The target is a bacterial dehydratase: MPGPGKTFDELSLGQVFLGGPRHVSRADIATFATVSGDHTALHCDDAYAATTPFRGVVAHGVLNLAVATGLAYDTGAFEGTVLAVRSMDVRFDRPVRPGDELRLRLKVLELDQRPKPDRGRVAFDVQLKNQEGRVVLSGRWSLLIRRQSG

The starting binder is a nanobody: QVQLVESGGGSVQAGGSLRLSCAASGSISSFKWMAWFRQAPGKGREGVAVILEDPFSYDAVKGRFTISQDNAKNTLYLQMNSLKPEDTAMYYCAAQDEFSFFFGDDFSAEVAYWGQGTQVTVSS

Here is the predicted structure of the unmutated complex.
Amino acid sequence: MPGPGKTFDELSLGQVFLGGPRHVSRADIATFATVSGDHTALHCDDAYAATTPFRGVVAHGVLNLAVATGLAYDTGAFEGTVLAVRSMDVRFDRPVRPGDELRLRLKVLELDQRPKPDRGRVAFDVQLKNQEGRVVLSGRWSLLIRRQSG
Amino acid sequence: QVQLVESGGGSVQAGGSLRLSCAASGSISSFKWMAWFRQAPGKGREGVAVILEDPFSYDAVKGRFTISQDNAKNTLYLQMNSLKPEDTAMYYCAAQDEFSFFFGDDFSAEVAYWGQGTQVTVSS
Repeated sequence: MPGPGKTFDELSLGQVFLGGPRHVSRADIATFATVSGDHTALHCDDAYAATTPFRGVVAHGVLNLAVATGLAYDTGAFEGTVLAVRSMDVRFDRPVRPGDELRLRLKVLELDQRPKPDRGRVAFDVQLKNQEGRVVLSGRWSLLIRRQSG
Repeated sequence: QVQLVESGGGSVQAGGSLRLSCAASGSISSFKWMAWFRQAPGKGREGVAVILEDPFSYDAVKGRFTISQDNAKNTLYLQMNSLKPEDTAMYYCAAQDEFSFFFGDDFSAEVAYWGQGTQVTVSS
């Protein structure tokens, strides 16, 4: 049984999916440092980070990407229908601080013109915005998405 | 093809003030950050102040120098007050259109675009 997500045949150019909000906490940053092994002082050392132009610890860029993928899952658009993530192009546009609230927008940019019987490639424009409406992460995600059976 | 052109340098007595300007050929709002660096004779280039969202001044000039920008005029400023002879240096405008995580005492490697510099000379 296919999941409740969108199949390739149910997607249209320009279609938008919205995810969020999701708060990023100091505890999230500490947990991600442990999971990733990335203990860079800017993310983990309050005394050091306070002396930088950031004036405090900021989230790892990759944590923000991980949050974006979780927000994508929460849209419901991909449950049971994503076969693979082909690639992700990611730009880290602004720092994310403890307490920031993030929201995701995905927009269908491209649909495979000659999909296989069981799947099609889809490219999404990705924007992750903070509570002030500013883009903190942007990119382009390429996915393989299940098609409807005949 | 961003061009940065500094002006406002000159000679001033200790305790005086100067305001440096940096005119950009493109929109400065597209940069992720802008900064002022300086290089005294026989010394390495050092960061003086940087602006990401908010201005930040490094310890040697904290409380005396303030970085600011005017997006409408496409201009970055450095207000220099209470000048000391040790502030004598060539001052450089700097910009980056990519996000940077490293802003130690010497972050010149993070700079994408440099101005040609303007001389500030402070006499005792």

The site is mostly loops and short helices. It offers nonpolar side chains such as L42, P53, F54, V58, F92 and P95, polar ones such as H43 and N64, and the positive charges of R55, R94 and R97. Numbering runs sequentially along each chain, with no antibody scheme. All structures and outcomes here are predictions, untested by experiment. The starting nanobody, which has no reliable modelled pose, serves as the current lead.

How would you rate D54→E/F102→I/F103→V as a change to the binder? Neutral, most likely. It lengthens an acid in CDR2 and trades two CDR3 rings for smaller, branched side chains. Neither design settles into a trustworthy pose, so contacts cannot explain the tie, and the current lead stays.

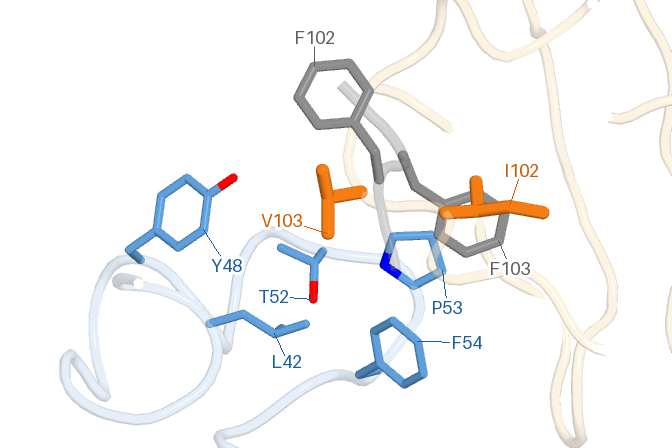
F102→I and F103→V near target L42, Y48, P53 and F54, with old side chains gray, new ones orange and target residues blue. Each close-up shows one of several predicted models, with close polar atoms joined by dashes; only those that persist from model to model count as bonds in the text.

Is the L52→I/F99→R/F103→G variant going to bind the target worse? Yes, worse, by prediction. CDR2 gets a leucine isomer, while CDR3 gives up two rings for a positive charge and a flexible glycine. Losing nonpolar surface may hurt, but with no dependable pose that is a guess. The variant is dropped.

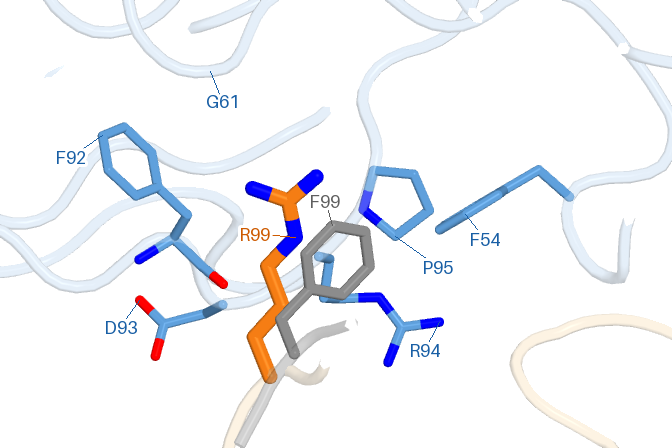
F99→R with target F54, F92, D93, R94 and P95.

What is your call on D54→E alone: keep, cut or indifferent? Indifferent; predicted binding is flat. The CDR2 charge reaches one carbon farther, yet the binder still finds no clear placement. We stay with the starting sequence.

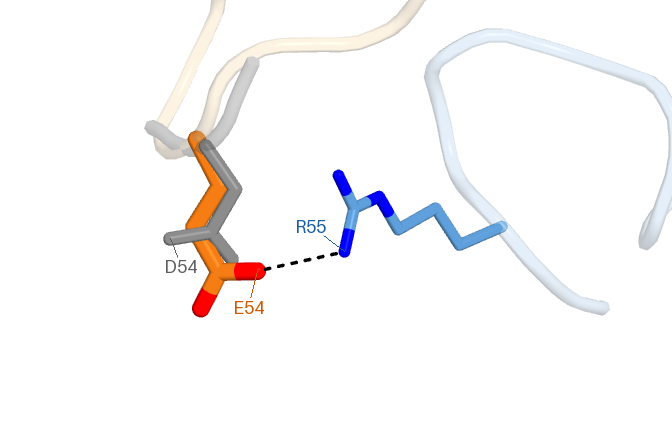
D54→E beside target R55.

Would you label D97→S/F99→M/F101→L a gain, a loss or neutral? Neutral, in the model. A pose does emerge for this CDR3 variant: binder M99 lies against target D93, R94 and P95, binder L101 meets target L42 and F54, and binder S97 makes no lasting contact. Nonpolar side chains evidently can fit here, but they bring no predicted advantage and are not carried forward.

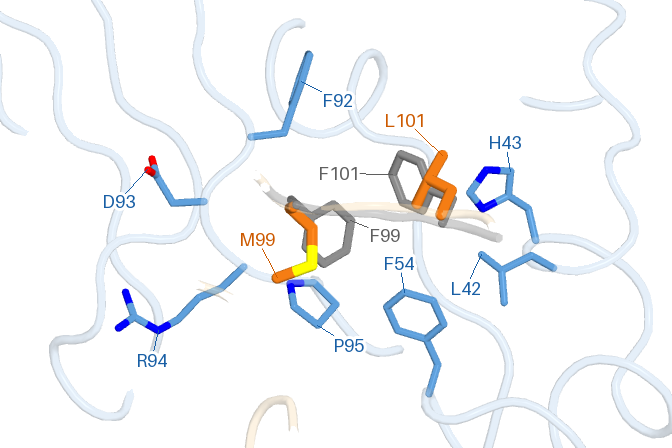
F99→M and F101→L among target L42, F54, D93, R94 and P95.

Is D54→E/F101→Y/F102→I likely to gain or lose affinity? It is predicted to gain, and becomes the current lead. Where there was no clear pose, binder E54 now forms a salt bridge with target R55, and binder I102 rests on target P53. Binder Y101 sits against target L42, H43 and V58 and hydrogen-bonds to the backbone of G61.

Tyrosine keeps phenylalanine's ring and adds a hydroxyl, which suits a nonpolar surface with exposed backbone. Since the other two substitutions appeared earlier without benefit, Y101 is a plausible cause, though it is never tried alone.

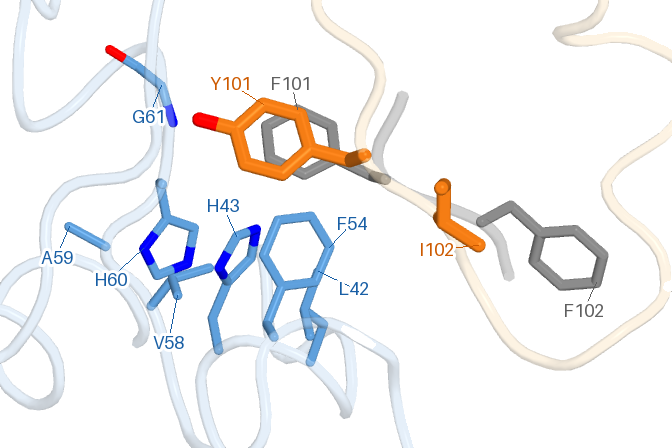
F101→Y and F102→I with target L42, H43, F54, V58 and G61.

How does K32→E/F56→K/G104→F rate? Very harmful, most likely, and no reliable pose remains. Binder K32, in CDR1, lies near the like charge of target R94, so reversing it looks attractive. But the same round strips the CDR2 ring of binder F56 from target T51, T52 and P53, and adds bulk at binder G104, which only grazes target Y48. Either could outweigh any relief of repulsion. We keep the current lead.

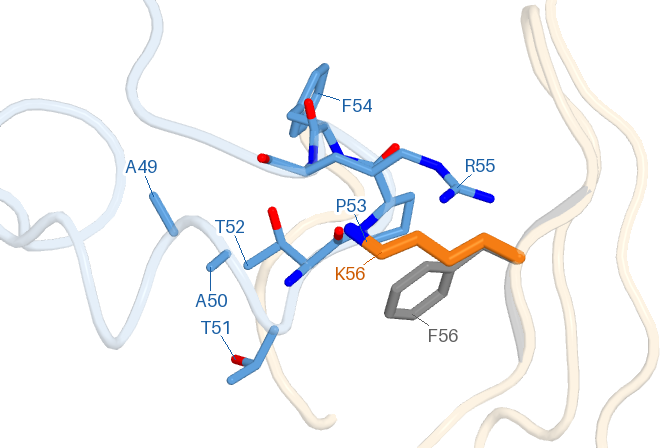
F56→K near target T51, T52, P53 and R55, with the variant laid onto the earlier design's pose.

Will F103→V by itself bind worse? No, it is predicted to bind better, and it becomes the current lead. In CDR3, the phenylalanine touches target T40 and L42, whereas the valine nestles among L42, T52 and F54. A compact side chain may fit this spot more easily.

The gain comes even though binder Y58 leaves target P53 and binder Y101 loses its contact with target H43 and its bond to G61. The same substitution was part of the neutral opening round, so its value seems to depend on its neighbours.

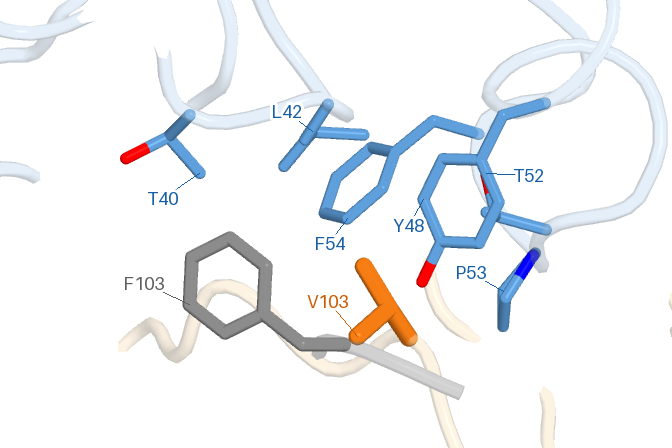
F103→V among target T40, L42, T52 and F54.

Keep, cut or indifferent on S57→T/D105→G/S108→E? Cut; predicted binding worsens. None of the three original residues holds a steady contact, and afterwards only binder G105 brushes the target, at Y48. The effects seem indirect. Binder F107 gains target P53 and binder Y101 picks up H43 and G61, but Y101 loses target F54, binder L52 leaves P53, and the salt bridge from binder E54 to target R55 breaks.

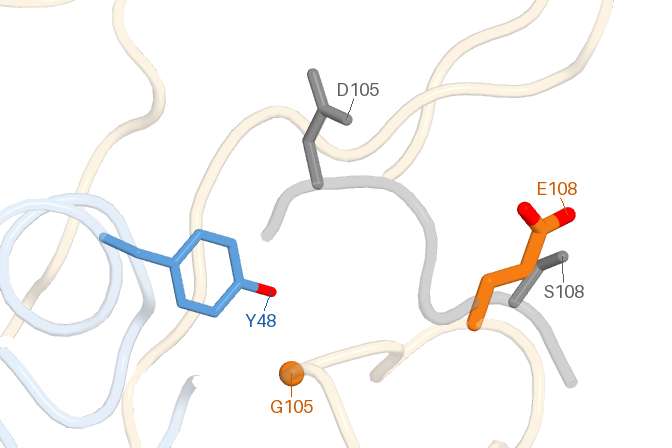
D105→G and S108→E with target Y48, the old binder laid onto the new pose.

Gain, loss or neutral for Y101→F/I102→F/V103→P? A large predicted loss, with no credible pose, so it is discarded. In the current lead, binder Y101 lies on target L42, F54 and V58, binder V103 meets L42, T52 and F54, and binder I102 only skims P53 and F54. Removing a hydroxyl, adding a ring and constraining the backbone with proline could each disturb this stretch of CDR3, and we cannot tell them apart.

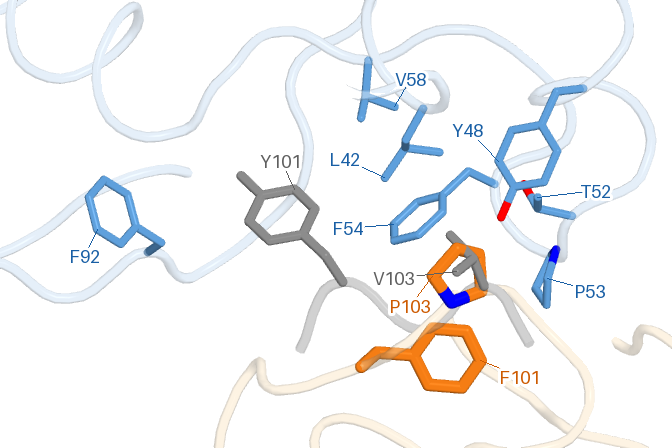
Y101→F and V103→P with target L42, T52, F54, V58 and F92.

Should D97→E/D105→G/S108→E gain or lose affinity? It is expected to gain a great deal, and takes over as the current lead. Binder G105 now makes a backbone hydrogen bond to target Y48, where the aspartate had no steady contact. Glycine's freedom may let CDR3 turn toward that residue. Binder D97 had grazed target R91, but neither E97 nor E108 holds a contact.

Elsewhere, binder E54 and F56 lean on target R55, and binder Y58 returns to target P53 as L52 leaves it. The salt bridges from binder E54 to target R55 and binder E98 to target R91 are both lost. Recall that D105→G/S108→E fared worse alongside S57→T. The credit therefore goes to the combination, and the contacts only partly explain the size of the gain.

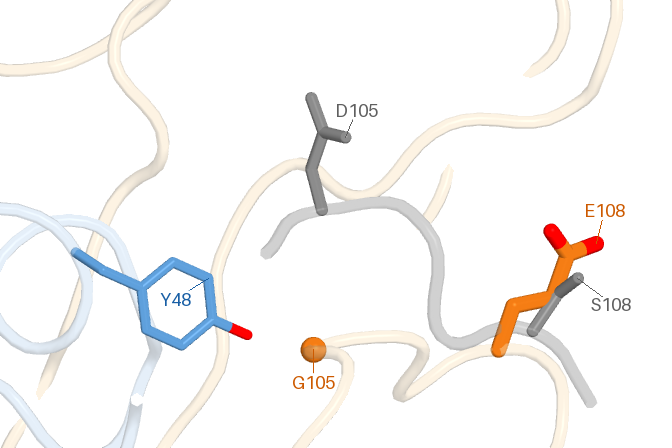
D105→G and S108→E near target Y48, with the old binder laid onto the new pose.

How would you rate L52→P? Very harmful, most likely, so we set it aside. Binder L52 rests against target F54, and with proline the model no longer places the binder with confidence. Proline shortens the nonpolar reach and removes a backbone NH, so it may both weaken that contact and distort CDR2.

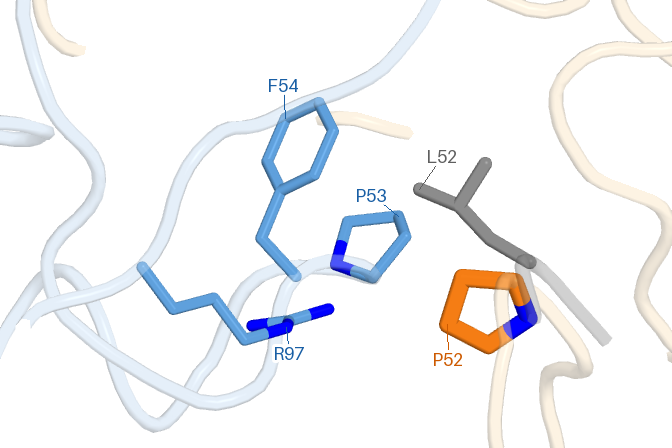
L52→P near target P53, F54 and R97.

Does L52→M/F56→S/F99→Y bind worse? Yes, far worse by prediction, and it is not kept. Binder M52 retains target F54 and adds P53. Binder S56 hydrogen-bonds to target R55 but gives up the ring's contacts with T51, T52 and P53. Binder Y99 keeps most of the phenylalanine's partners but loses target F92.

The pose shifts, binder K32 escapes target R94, and binder E53 leaves target P95 and pairs with R94. The charges look better arranged, yet they apparently cannot repay the lost aromatic packing.

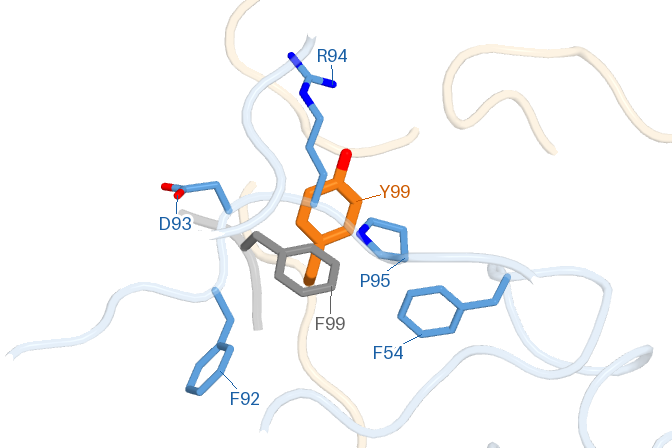
F99→Y with target F54, F92, D93, R94 and P95.

What is the call on E53→D/F99→Y/S100→N? Cut; predicted binding falls sharply. Binder E53 touches target P95 and pairs with R97, while the shorter D53 pairs with both R55 and R97 but misses P95. Binder N100 bonds to the backbone of target D93, where serine only brushed F54.

Binder Y99, however, holds none of the contacts F99 made with target F54 and F92 through P95. Binder Y101 also slips from target L42 toward P95, and the backbone bonds from binder P55 to target R55 and binder V103 to target Y48 go. Both rounds with Y99 fare badly, hinting that a hydroxyl is unwelcome there, though neither isolates it.

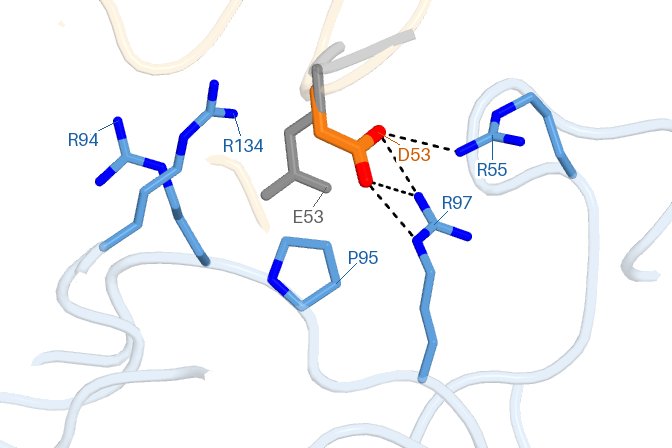
E53→D with target R55, R94, P95 and R97.

Which label fits E53→R/Y101→W/I102→L: gain, loss or neutral? A large predicted loss, without a dependable pose, so the current lead stands. Arginine puts a positive charge where binder E53 pairs with target R97. Tryptophan may be too big to replace binder Y101, which now fits among target L42, H43, V58, G61 and F92 and hydrogen-bonds to N64 and the backbone of A59. Binder I102 only skims target L42 and F54, so its replacement seems a less likely cause.

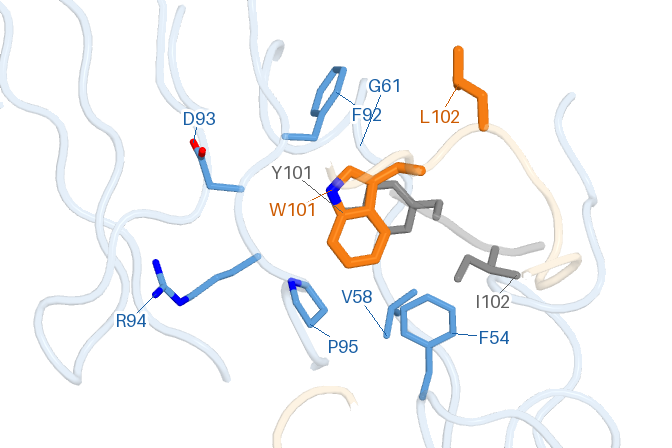
Y101→W and I102→L with target F54, V58, G61, F92 and P95.

Is L52→R/S100→G/Y101→H likely to gain or lose affinity? The model expects a heavy loss and finds no reliable pose, so it too is dropped. A charge replaces the leucine that lies on target F54, and glycine may loosen CDR3 where binder S100 grazes that same ring. Histidine is shorter and more polar than tyrosine, and probably cannot reproduce both its packing and its hydrogen bonds. The blame cannot be divided.

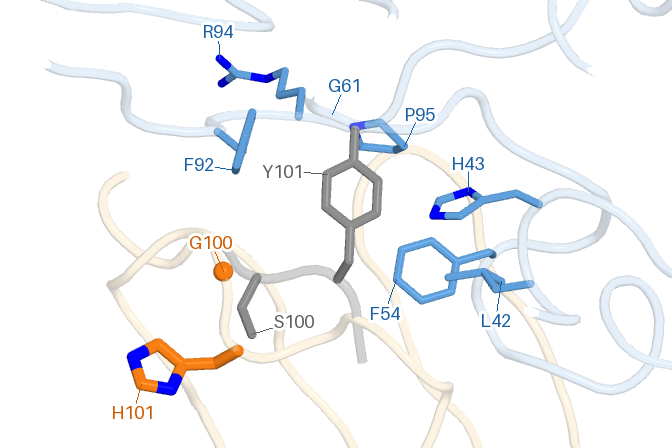
Y101→H and S100→G near target L42, H43, F54, G61 and F92, with the variant laid onto the earlier design's pose.

The best design overall carries D54→E/D97→E/F101→Y/F102→I/F103→V/D105→G/S108→E. It has a confidently modelled interface and is predicted to bind far better than the start.

Its sequence is: QVQLVESGGGSVQAGGSLRLSCAASGSISSFKWMAWFRQAPGKGREGVAVILEEPFSYDAVKGRFTISQDNAKNTLYLQMNSLKPEDTAMYYCAAQEEFSYIVGGDFEAEVAYWGQGTQVTVSS

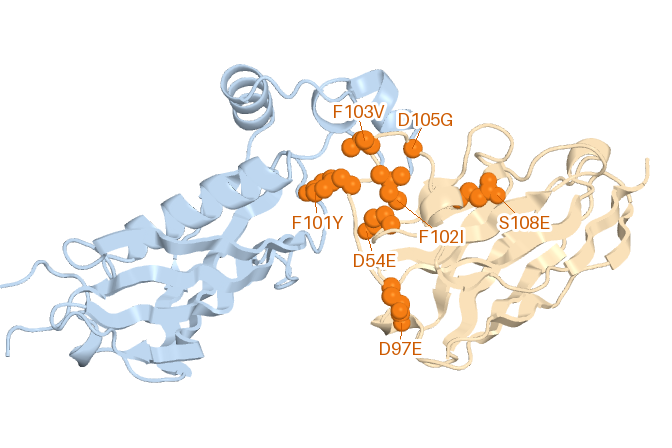
The whole final complex, with the target pale blue, the binder pale orange and side chains that differ from the start as orange spheres.

So what does this target want? In CDR3, the predictions favor phenylalanine at binder 99, spanning target F54 and F92 through P95, and tyrosine at 101, packing near target L42 and V58 while bonding to A59 and N64. They favor a compact valine at binder 103 against target L42 and, alongside E97 and E108, glycine at 105, with the backbones of 103 and 105 bonding to target Y48.

In CDR2, they favor leucine at binder 52 on target F54, glutamate at 53 facing target R97, and a ring at 56 over target T51 to P53. Binder V50, Y58 and F107 help cover target P53, while binder E54 and P55 meet target R55.

The predictions argue most directly against proline at binder 52. Less certainly, since those substitutions come in groups, they disfavor positive charges at 52, 53, 56 or 99, proline at 103, replacing Y101, and trading aromatic packing for extra polar contacts.